User: I'm trying to understand a small, awkward site. It has greasy loops that want to be covered, lysines right beside them that punish a misplaced positive charge, and glycine-rich stretches that offer little except backbone. How does one binder satisfy all three? The target is a ferredoxin from an unclassified Bacteroidota bacterium, and the binder is a nanobody.
Target sequence: MVRIIFQRAKCIGCGSCVEVAPDRWKMNNLDGKSILIDAKGKKGFFTIELTDDEYQENKEAESICPMHIIRVEKY
Starting nanobody: QVKLEESGGGSVQAGGSLRLSCAASGHISSIHVMGWFRQVPGKEREGVARIMSVNGITWYADSVRDRFTISQDNAKNTVYLQMNSLKLEDTAIYYCTLVQVIDPRRPEPELVWGQGTQVTVSS

Predicted starting complex, target first:
């Protein structure tokens, strides 16, 4: 299983995560920040739990994010 | 303290081209995002295009993809929006934006808006 954790408030809207993982990330045109698709927001963090098939693309999103606000964990 | 100077707007016939420019001055982090939003009066502001300073990754709204091109000159802290094959629905006020983090311990990045430039496309 894979957990993705995203601290959206600190996003600068660069689009790097969307570029490397377009199936899980998209851009919100209204505020210019990324959306972690289907994630649930709680206390300023957006999280989703997935099967392992999306791990590699989202690990790349974690690495490319200049703000270091994406965390991808296996559990 | 960051200021954005916009230029290049105006009127053009459908199918024509315009080039917008936005020059940033003040304290600008090496890691920042510049781009444009646009607004038709009475509607919500929408993102148009943006570019990441350090790696050049771009994003475009679907409505402008393949017609608009954003580029940067980092030596001048300036971005350009080449707008080709303009349509009536591209008529809007275009706002340059800059987003950066000055203090990484603060919860929100700094967001700066230009004053806006009118683009009018006529048939």
């Amino acid at each position: 299983m894979v957990r993705i954790i995203f601290q959206r408030a600190k996003c600068i809207g660069c689009g790097s995560c969307v570029e490397v993982a377009p199936d899980r990330w998209k851009m919100n045109n209204l505020d210019g920040k990324s959306i972690l698709i289907d994630a649930k927001g709680k206390k300023g963090f957006f999280t989703i739990e997935l099967t392992d098939d999306e791990y590699q693309e989202n690990k790349e999103a974690e690495s490319i994010c200049p703000m270091h606000i994406i965390r991808v964990e296996k559990y | 303290q960051v200021k954005l100077e916009e230029s290049g707007g105006g009127s053009v016939q459908a199918g024509g081209s315009l080039r917008l420019s936005c020059a940033a001055s003040g304290h600008i982090s090496s890691i920042h995002v510049m781009g444009w939003f646009r607004q038709v009066p009475g509607k919500e502001r929408e993102g148009v295009a943006r570019i990441m300073s350090v790696n050049g990754i771009t994003w475009y709204a679907d409505s402008v993809r393949d017609r608009f091109t954003i580029s940067q000159d980092n030596a001048k802290n300036t971005v350009y929006l080449q707008m080709n094959s303009l349509k009536l629905e591209d008529t809007a006020i275009y706002y340059c934006t800059l987003v950066q983090v000055i203090d990484p311990r603060r919860p929100e990045p700094e967001l700066v808006w230009g004053q806006g430039t009118q683009v009018t496309v006529s048939s």

Model: First, a caution: every structure and every binding outcome here comes from computation, and nothing has been measured. Numbering simply counts along each chain, so it won't match standard antibody schemes.

On the target, the greasy part is Ile12, Cys14, Pro66 and Met67, with Met27 further along. Lys10 and Lys33 supply positive charge, Glu19 and Asp31 negative. In the starting model, the binder's Val33, Met52 and Val99 cover the Ile12 and Cys14 area, Arg50 and Trp59 sit by Met27, and Val101 and Pro109 lie over Met67 and Lys10/Ile12 respectively. The binder's Glu108 also forms a salt bridge with target Lys33.

User: Start with V33K/W59F. Val33, in CDR1, lies against target Ile12, Gly13 and Cys14; Trp59, in CDR2, covers Met27 and Asn29. If this mutant were built, would it beat the working design?

Model: Probably not; it is predicted to fall far short. The model finds no reliable placement for either new side chain, so there are no new contacts to read. A likely problem is Lys33, which would put a charge against nonpolar Ile12 and Cys14, but the two substitutions aren't separated. Val33 and Trp59 stay.

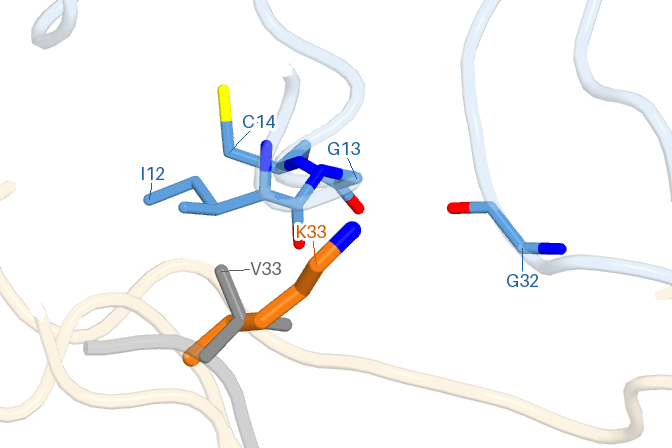
V33K laid onto the earlier pose, with the old side chain in gray, the new one in orange and target Ile12, Gly13, Cys14 and Gly32 in blue. Each close-up shows one of several predicted models, with close polar atoms joined by dashes; the text goes by what most predictions agree on, which may be fewer bonds.

User: Next, R50M. Arg50 in CDR2 packs against target Met27 and Gly32, and its side chain hydrogen-bonds to the backbone of Gly32. Does the substitution strengthen binding?

Model: No, predicted binding gets much weaker, and the mutant has no dependable pose. Methionine can lie along Met27, but it has no charged, hydrogen-bonding end to offer Gly32, which is probably what hurts. Arg50 stays.

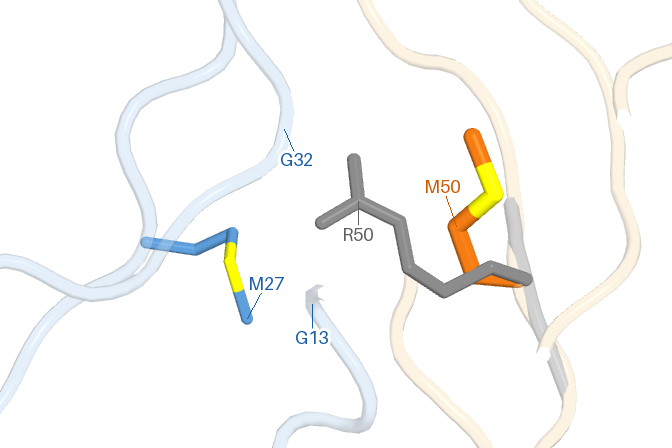
R50M laid onto the earlier pose, beside target Gly13, Met27 and Gly32.

User: What about N55D/I57M, both in CDR2? Asn55 only grazes target Ser16, while Ile57 packs against it. Would this mutant bind less well than the working design?

Model: Yes, less well, according to the prediction. Neither new side chain is placed with any certainty. Asp55 brings a negative charge into a neighborhood that includes target Glu19, which may not help, but the pair can't be untangled. Asn55 and Ile57 remain.

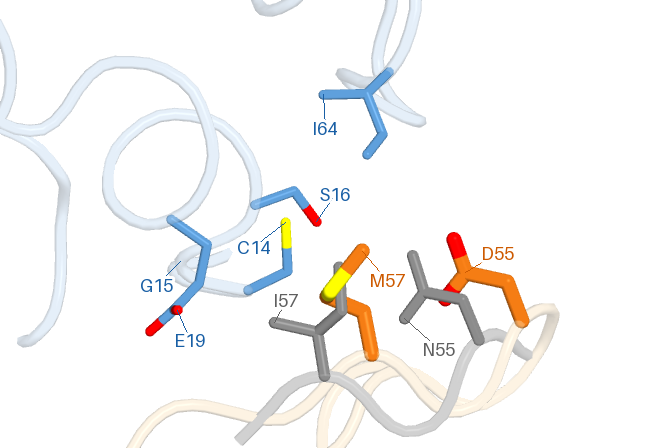
I57M and N55D near target Cys14, Gly15, Ser16, Glu19 and Ile64.

User: Now M52F. Met52, also in CDR2, touches target Cys14 and Pro66. Would the binder do better or worse after the change?

Model: Better, by prediction. Phe52 covers the same two residues, and Ile57 now also reaches target Glu19. A plausible reason is that a broad aromatic ring suits this nonpolar spot better than a flexible methionine. Phe52 joins the working design.

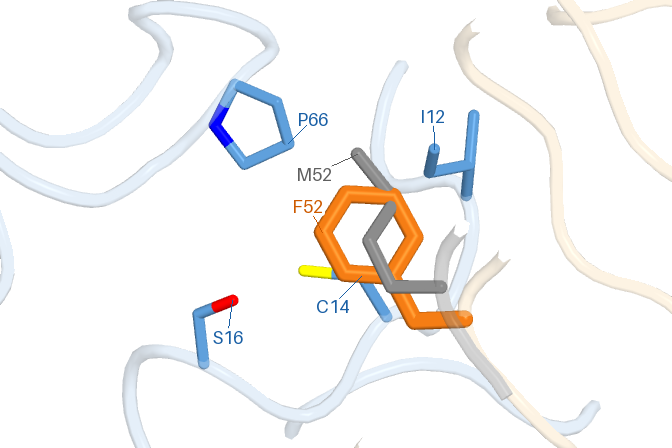
M52F over target Ile12, Cys14, Ser16 and Pro66.

User: With Phe52 in place, consider I31T. Ile31 in CDR1 makes only light contact with target Ile12 and Pro66. Could threonine give a tighter hold?

Model: No, the computed hold is looser. Thr31 makes the same light contacts, so the contacts themselves don't explain the drop. Threonine is more polar than isoleucine, which may suit these greasy neighbors less. Ile31 stays.

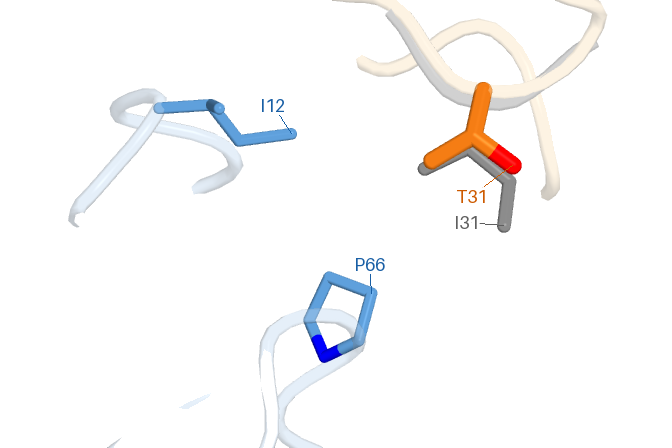
I31T beside target Ile12 and Pro66.

User: Then P104A/P109F, two changes in CDR3. Pro104 brushes target Lys10, and Pro109 packs on Lys10 and Ile12. Is the mutant a weaker or a stronger partner?

Model: Stronger, it appears from the modelling. Phe109 keeps Lys10 and Ile12 and adds Met67, while Ala104 lightly meets Pro66, Met67 and His68. Elsewhere, the binder's Phe37 now packs on target Asp31, and Pro107 packs on Met67 and hydrogen-bonds through its backbone to Lys10. The larger nonpolar surface of Phe109 is a likely contributor, though the pair can't be split. Both substitutions are carried forward.

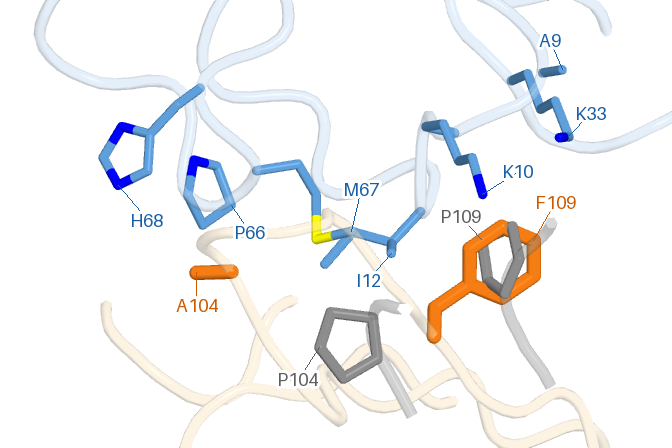
P109F and P104A near target Ala9, Lys10, Ile12, Lys33, Pro66, Met67 and His68.

User: Pro107 now has contacts of its own: packing on target Lys10 and Met67, plus that backbone hydrogen bond to Lys10. If P107R were built, would it beat the working design?

Model: Probably not; the prediction puts it far behind. The model can't settle on a pose. Arginine would bring a positive charge up to positively charged Lys10, so repulsion is a reasonable suspect. Pro107 stays.

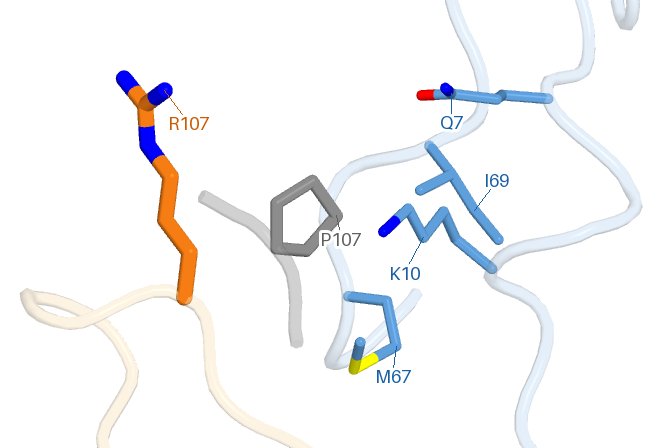
P107R laid onto the earlier pose, near target Gln7, Lys10, Met67 and Ile69.

User: Back to position 50, with leucine this time. In the working design, Arg50 packs on target Gly32. Does R50L strengthen binding?

Model: No, it is predicted to weaken binding badly, again without a trustworthy pose. As with methionine, the substitution trades a charged, polar end for a purely greasy one, and that loss is the likeliest common thread. Arg50 is kept.

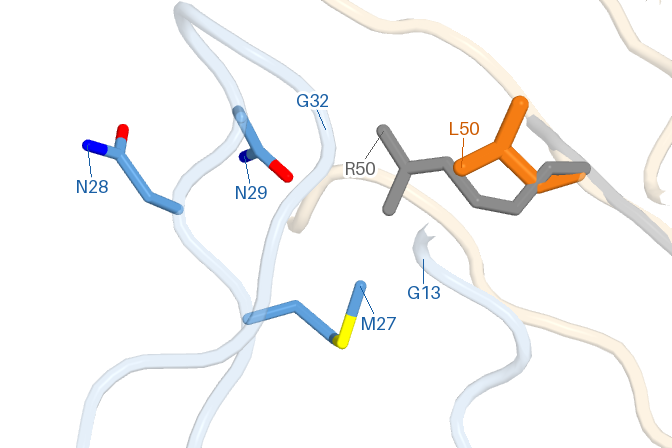
R50L laid onto the earlier pose, near target Gly13, Met27, Asn28, Asn29 and Gly32.

User: How about F52I/F109I? Phe52 covers target Cys14 and Pro66; Phe109 covers Lys10, Ile12 and Met67. Would this mutant bind less well?

Model: Yes, far less well by prediction, and neither isoleucine is placed reliably. The mutant gives up two aromatic rings at once, which probably costs nonpolar coverage, but it can't show which loss matters more. Both phenylalanines stay.

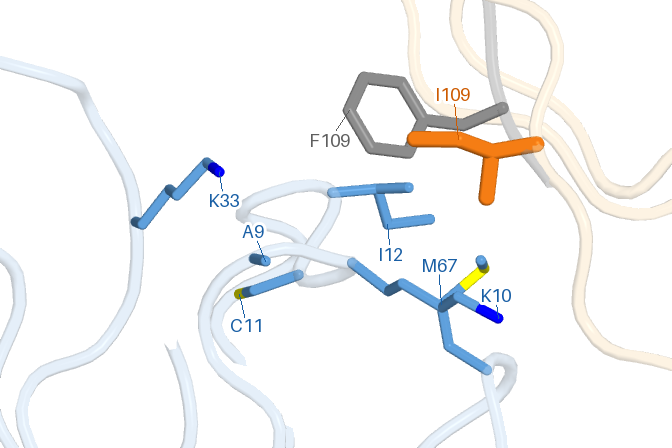
F109I near target Ala9, Lys10, Cys11, Ile12, Lys33 and Met67.

User: Let's take position 109 alone, then. F109W offers a larger aromatic ring over target Lys10, Ile12 and Met67. Better or worse?

Model: Much worse, apparently, as far as the modelling goes. Oddly, Trp109 keeps all three packing contacts and adds a side-chain hydrogen bond to the backbone of Lys10. The contacts therefore don't explain the result; tryptophan's extra bulk may simply fit poorly. Phe109 stays.

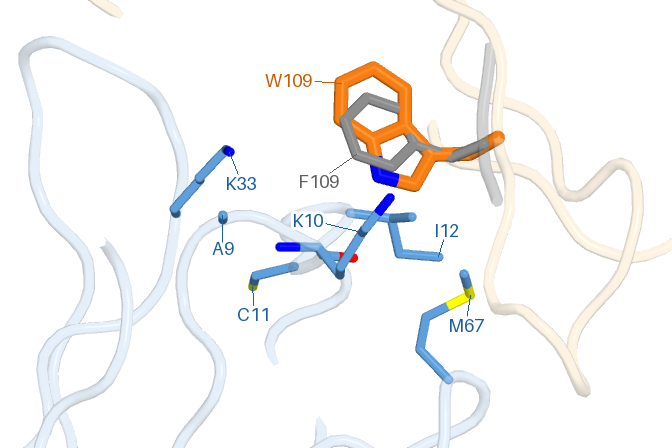
F109W near target Ala9, Lys10, Cys11, Ile12, Lys33 and Met67.

User: And F109N, swapping that ring for a small polar side chain? Could it tighten the hold?

Model: No, the expected hold is far looser. Asn109 hydrogen-bonds to the backbone of Lys10 but loses the packing on Lys10, Ile12 and Met67, and Pro107's backbone hydrogen bond to Lys10 disappears too. One polar contact probably can't repay that lost nonpolar cover. Phe109 remains.

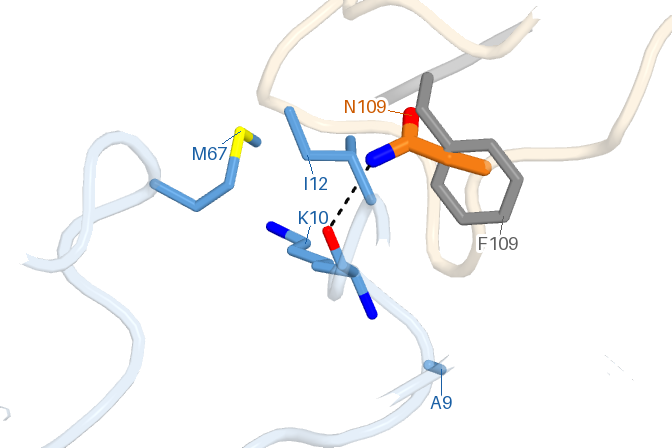
F109N, with the old binder laid onto the new pose, near target Ala9, Lys10, Ile12 and Met67.

User: F109Y keeps the ring and adds a hydroxyl. Starting from the same contacts with Lys10, Ile12 and Met67, is this mutant a weaker or a stronger partner?

Model: Apparently neither; it is predicted to bind about equally well. Tyr109 preserves all the packing and gains a hydrogen bond to target Lys33. That bond brings no visible benefit, perhaps because the ring does most of the work. The working design keeps Phe109.

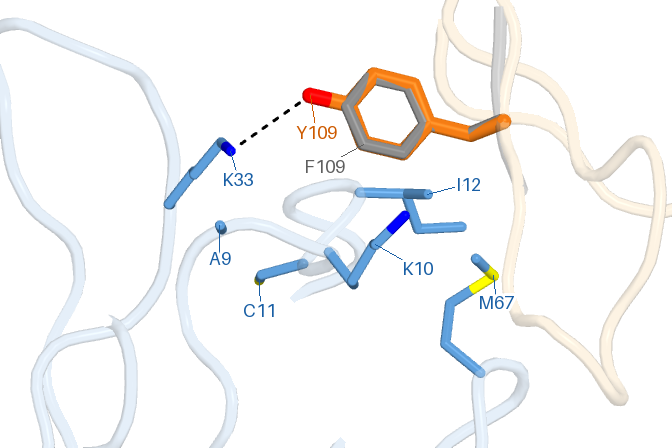
F109Y near target Ala9, Lys10, Cys11, Ile12, Lys33 and Met67.

User: Position 52 could be tested singly as well. Phe52 lies on target Cys14 and Pro66. If F52L were built, would it come out ahead?

Model: Probably not; it is predicted to land far behind. Leu52 still covers Cys14 but loses Pro66, and the binder's Glu44 picking up target Leu30 doesn't make up for it. The missing ring is the likely cost. Phe52 stays.

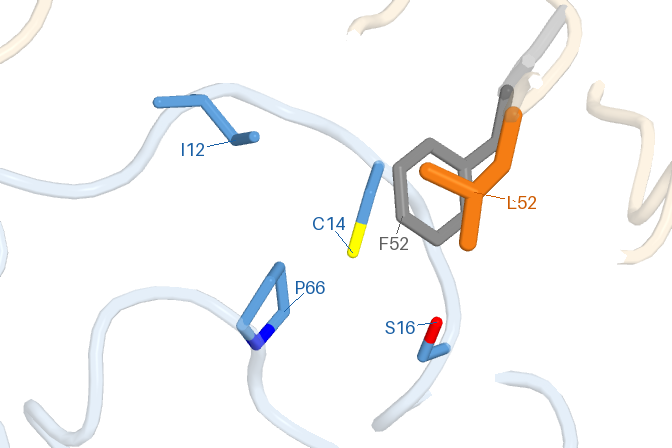
F52L near target Ile12, Cys14, Ser16 and Pro66.

User: Ile31 now only skims target Pro66. Does I31W, with far more surface, strengthen binding?

Model: No, predicted binding is much weaker, even though Trp31 packs more fully on Pro66. That added contact can't account for the loss. Tryptophan may be too bulky here, but this is only a guess. Ile31 is retained.

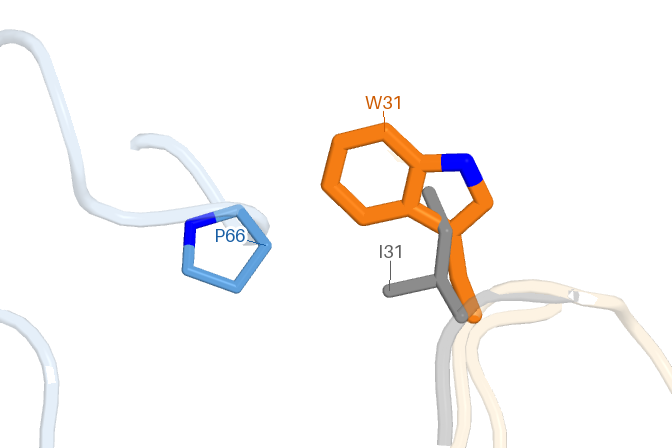
I31W against target Pro66.

User: What if position 52 carries a charge? F52D would replace the ring over target Cys14 and Pro66. Would it bind less well?

Model: Yes, far less well in the prediction, with no pose worth interpreting. Aspartate is small and charged, a poor substitute for a nonpolar ring beside Cys14 and Pro66. Phe52 stays.

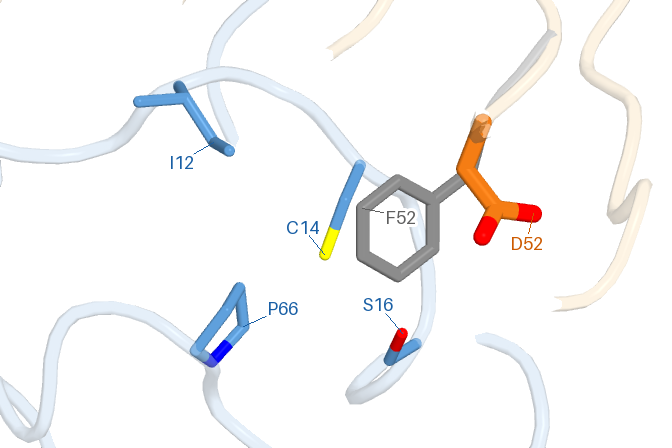
F52D laid onto the earlier pose, near target Ile12, Cys14, Ser16 and Pro66.

User: Consider I31L/A104P, which restores the original proline at 104. Ile31 skims target Pro66, and Ala104 lightly meets Pro66, Met67 and His68. Better or worse?

Model: Worse, by prediction. Leu31 has no lasting contact with the target, while Pro104 makes the same light contacts as Ala104. Losing the touch on Pro66 may matter, but the contacts don't settle which substitution is responsible. Ile31 and Ala104 stay.

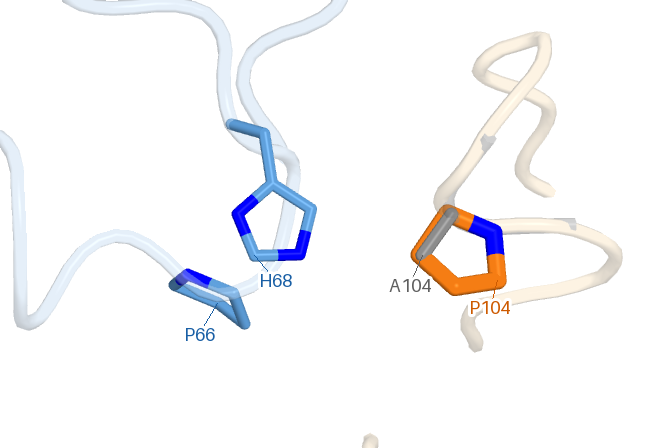
A104P near target Pro66 and His68.

User: Now F109L: still greasy, but no ring over Lys10, Ile12 and Met67. Could it give a tighter hold?

Model: No, the modelled hold is much looser. Leu109 touches only Lys10, and Pro107 loses both its backbone hydrogen bond to Lys10 and its packing on Met67. Leucine probably offers too little surface to replace the ring. Phe109 stays.

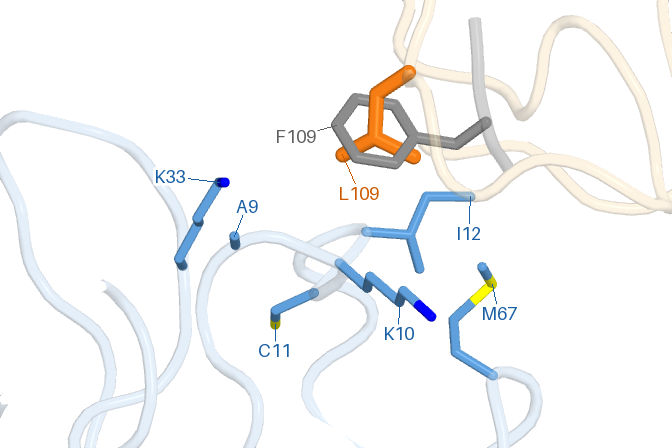
F109L near target Ala9, Lys10, Cys11, Ile12, Lys33 and Met67.

User: Next, V33A/A104L. Val33 packs on target Ile12 and Cys14; Ala104 has its light contacts with Pro66, Met67 and His68. Is this mutant a weaker or a stronger partner?

Model: Weaker, it appears, and by a wide margin in the prediction. Neither new side chain has a reliable position. Alanine offers Ile12 and Cys14 less nonpolar surface than valine, a possible cause, but Leu104 could equally be to blame. Val33 and Ala104 are kept.

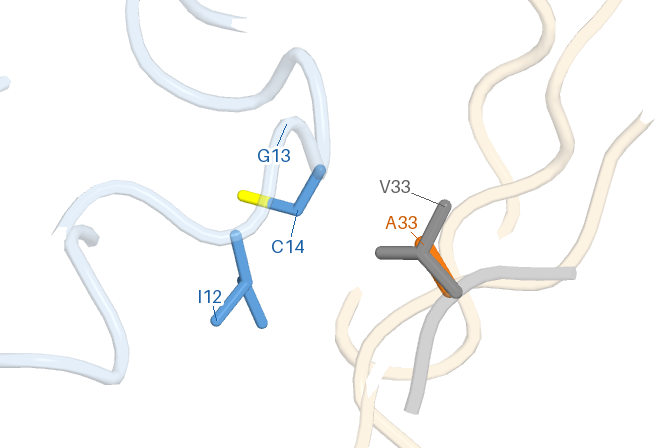
V33A laid onto the earlier pose, near target Ile12, Gly13 and Cys14.

User: Trp59 now packs on target Met27 alone. If W59I were built, would it beat the working design?

Model: Most likely, yes, the prediction says. Ile59 still packs on Met27. Around it, Gly47's backbone and Arg50 each gain a hydrogen bond to target Asn29, although Arg50 no longer packs on Gly32. Perhaps the smaller side chain leaves its neighbors freer to make those polar contacts. Ile59 enters the working design.

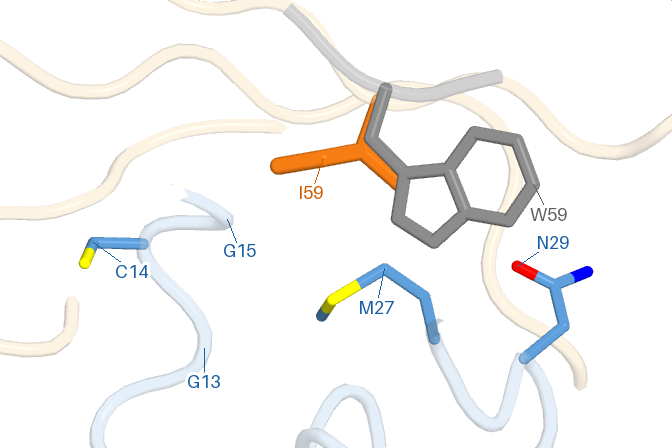
W59I near target Gly13, Cys14, Gly15, Met27 and Asn29.

User: So where does the working design end up?

Model: It carries M52F, P104A/P109F and W59I, and it is the best of the whole series, predicted to bind far better than the starting nanobody.
Final design: QVKLEESGGGSVQAGGSLRLSCAASGHISSIHVMGWFRQVPGKEREGVARIFSVNGITIYADSVRDRFTISQDNAKNTVYLQMNSLKLEDTAIYYCTLVQVIDARRPEFELVWGQGTQVTVSS

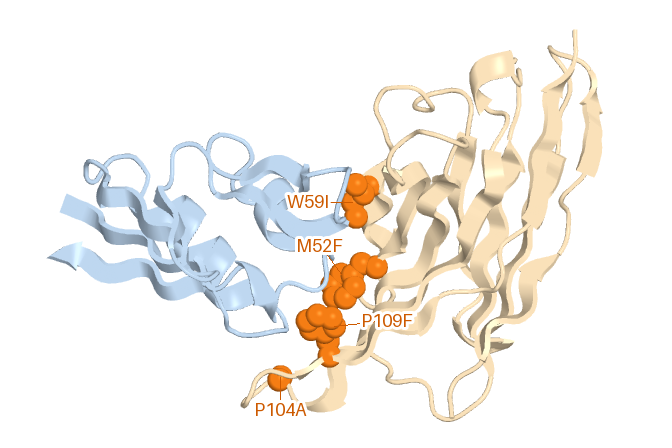
The whole final complex, with the target in pale blue, the binder in pale orange and the side chains that differ from the start as orange spheres.

User: What, then, does this target want from a binder?

Model: The predictions favor nonpolar cover over the greasy loops, with polar groups kept for particular places.

Position 109 favors a mid-sized aromatic over Lys10, Ile12 and Met67. Phenylalanine and tyrosine come out level, while tryptophan, leucine and asparagine all fall far behind. Position 52 favors phenylalanine on Cys14 and Pro66: it beats methionine, and leucine and aspartate do much worse.

Position 50 wants arginine, whose side chain in the final model hydrogen-bonds to Asn29 and to the backbone of Gly32; greasy replacements fail badly. Position 59 does better with isoleucine than tryptophan on Met27. Position 107 favors proline and not arginine, which would sit close to Lys10.

Some lessons are softer. Ile31 outdoes threonine and tryptophan, and leucine failed only in company with A104P. Val33 looks well suited to Ile12 and Cys14, but both of its replacements came with a second substitution. The same doubt covers Asn55 and Ile57, changed only together, and Ala104, never tested alone. Val99 on Ile12 and Val101 on Met67 also line the final interface, though neither was varied.

What to avoid is charge in the greasy patch, positive charge beside Lys10, and the belief that more contact is always better. Trp109 and Trp31 both keep or gain contacts, yet both are predicted to bind far worse.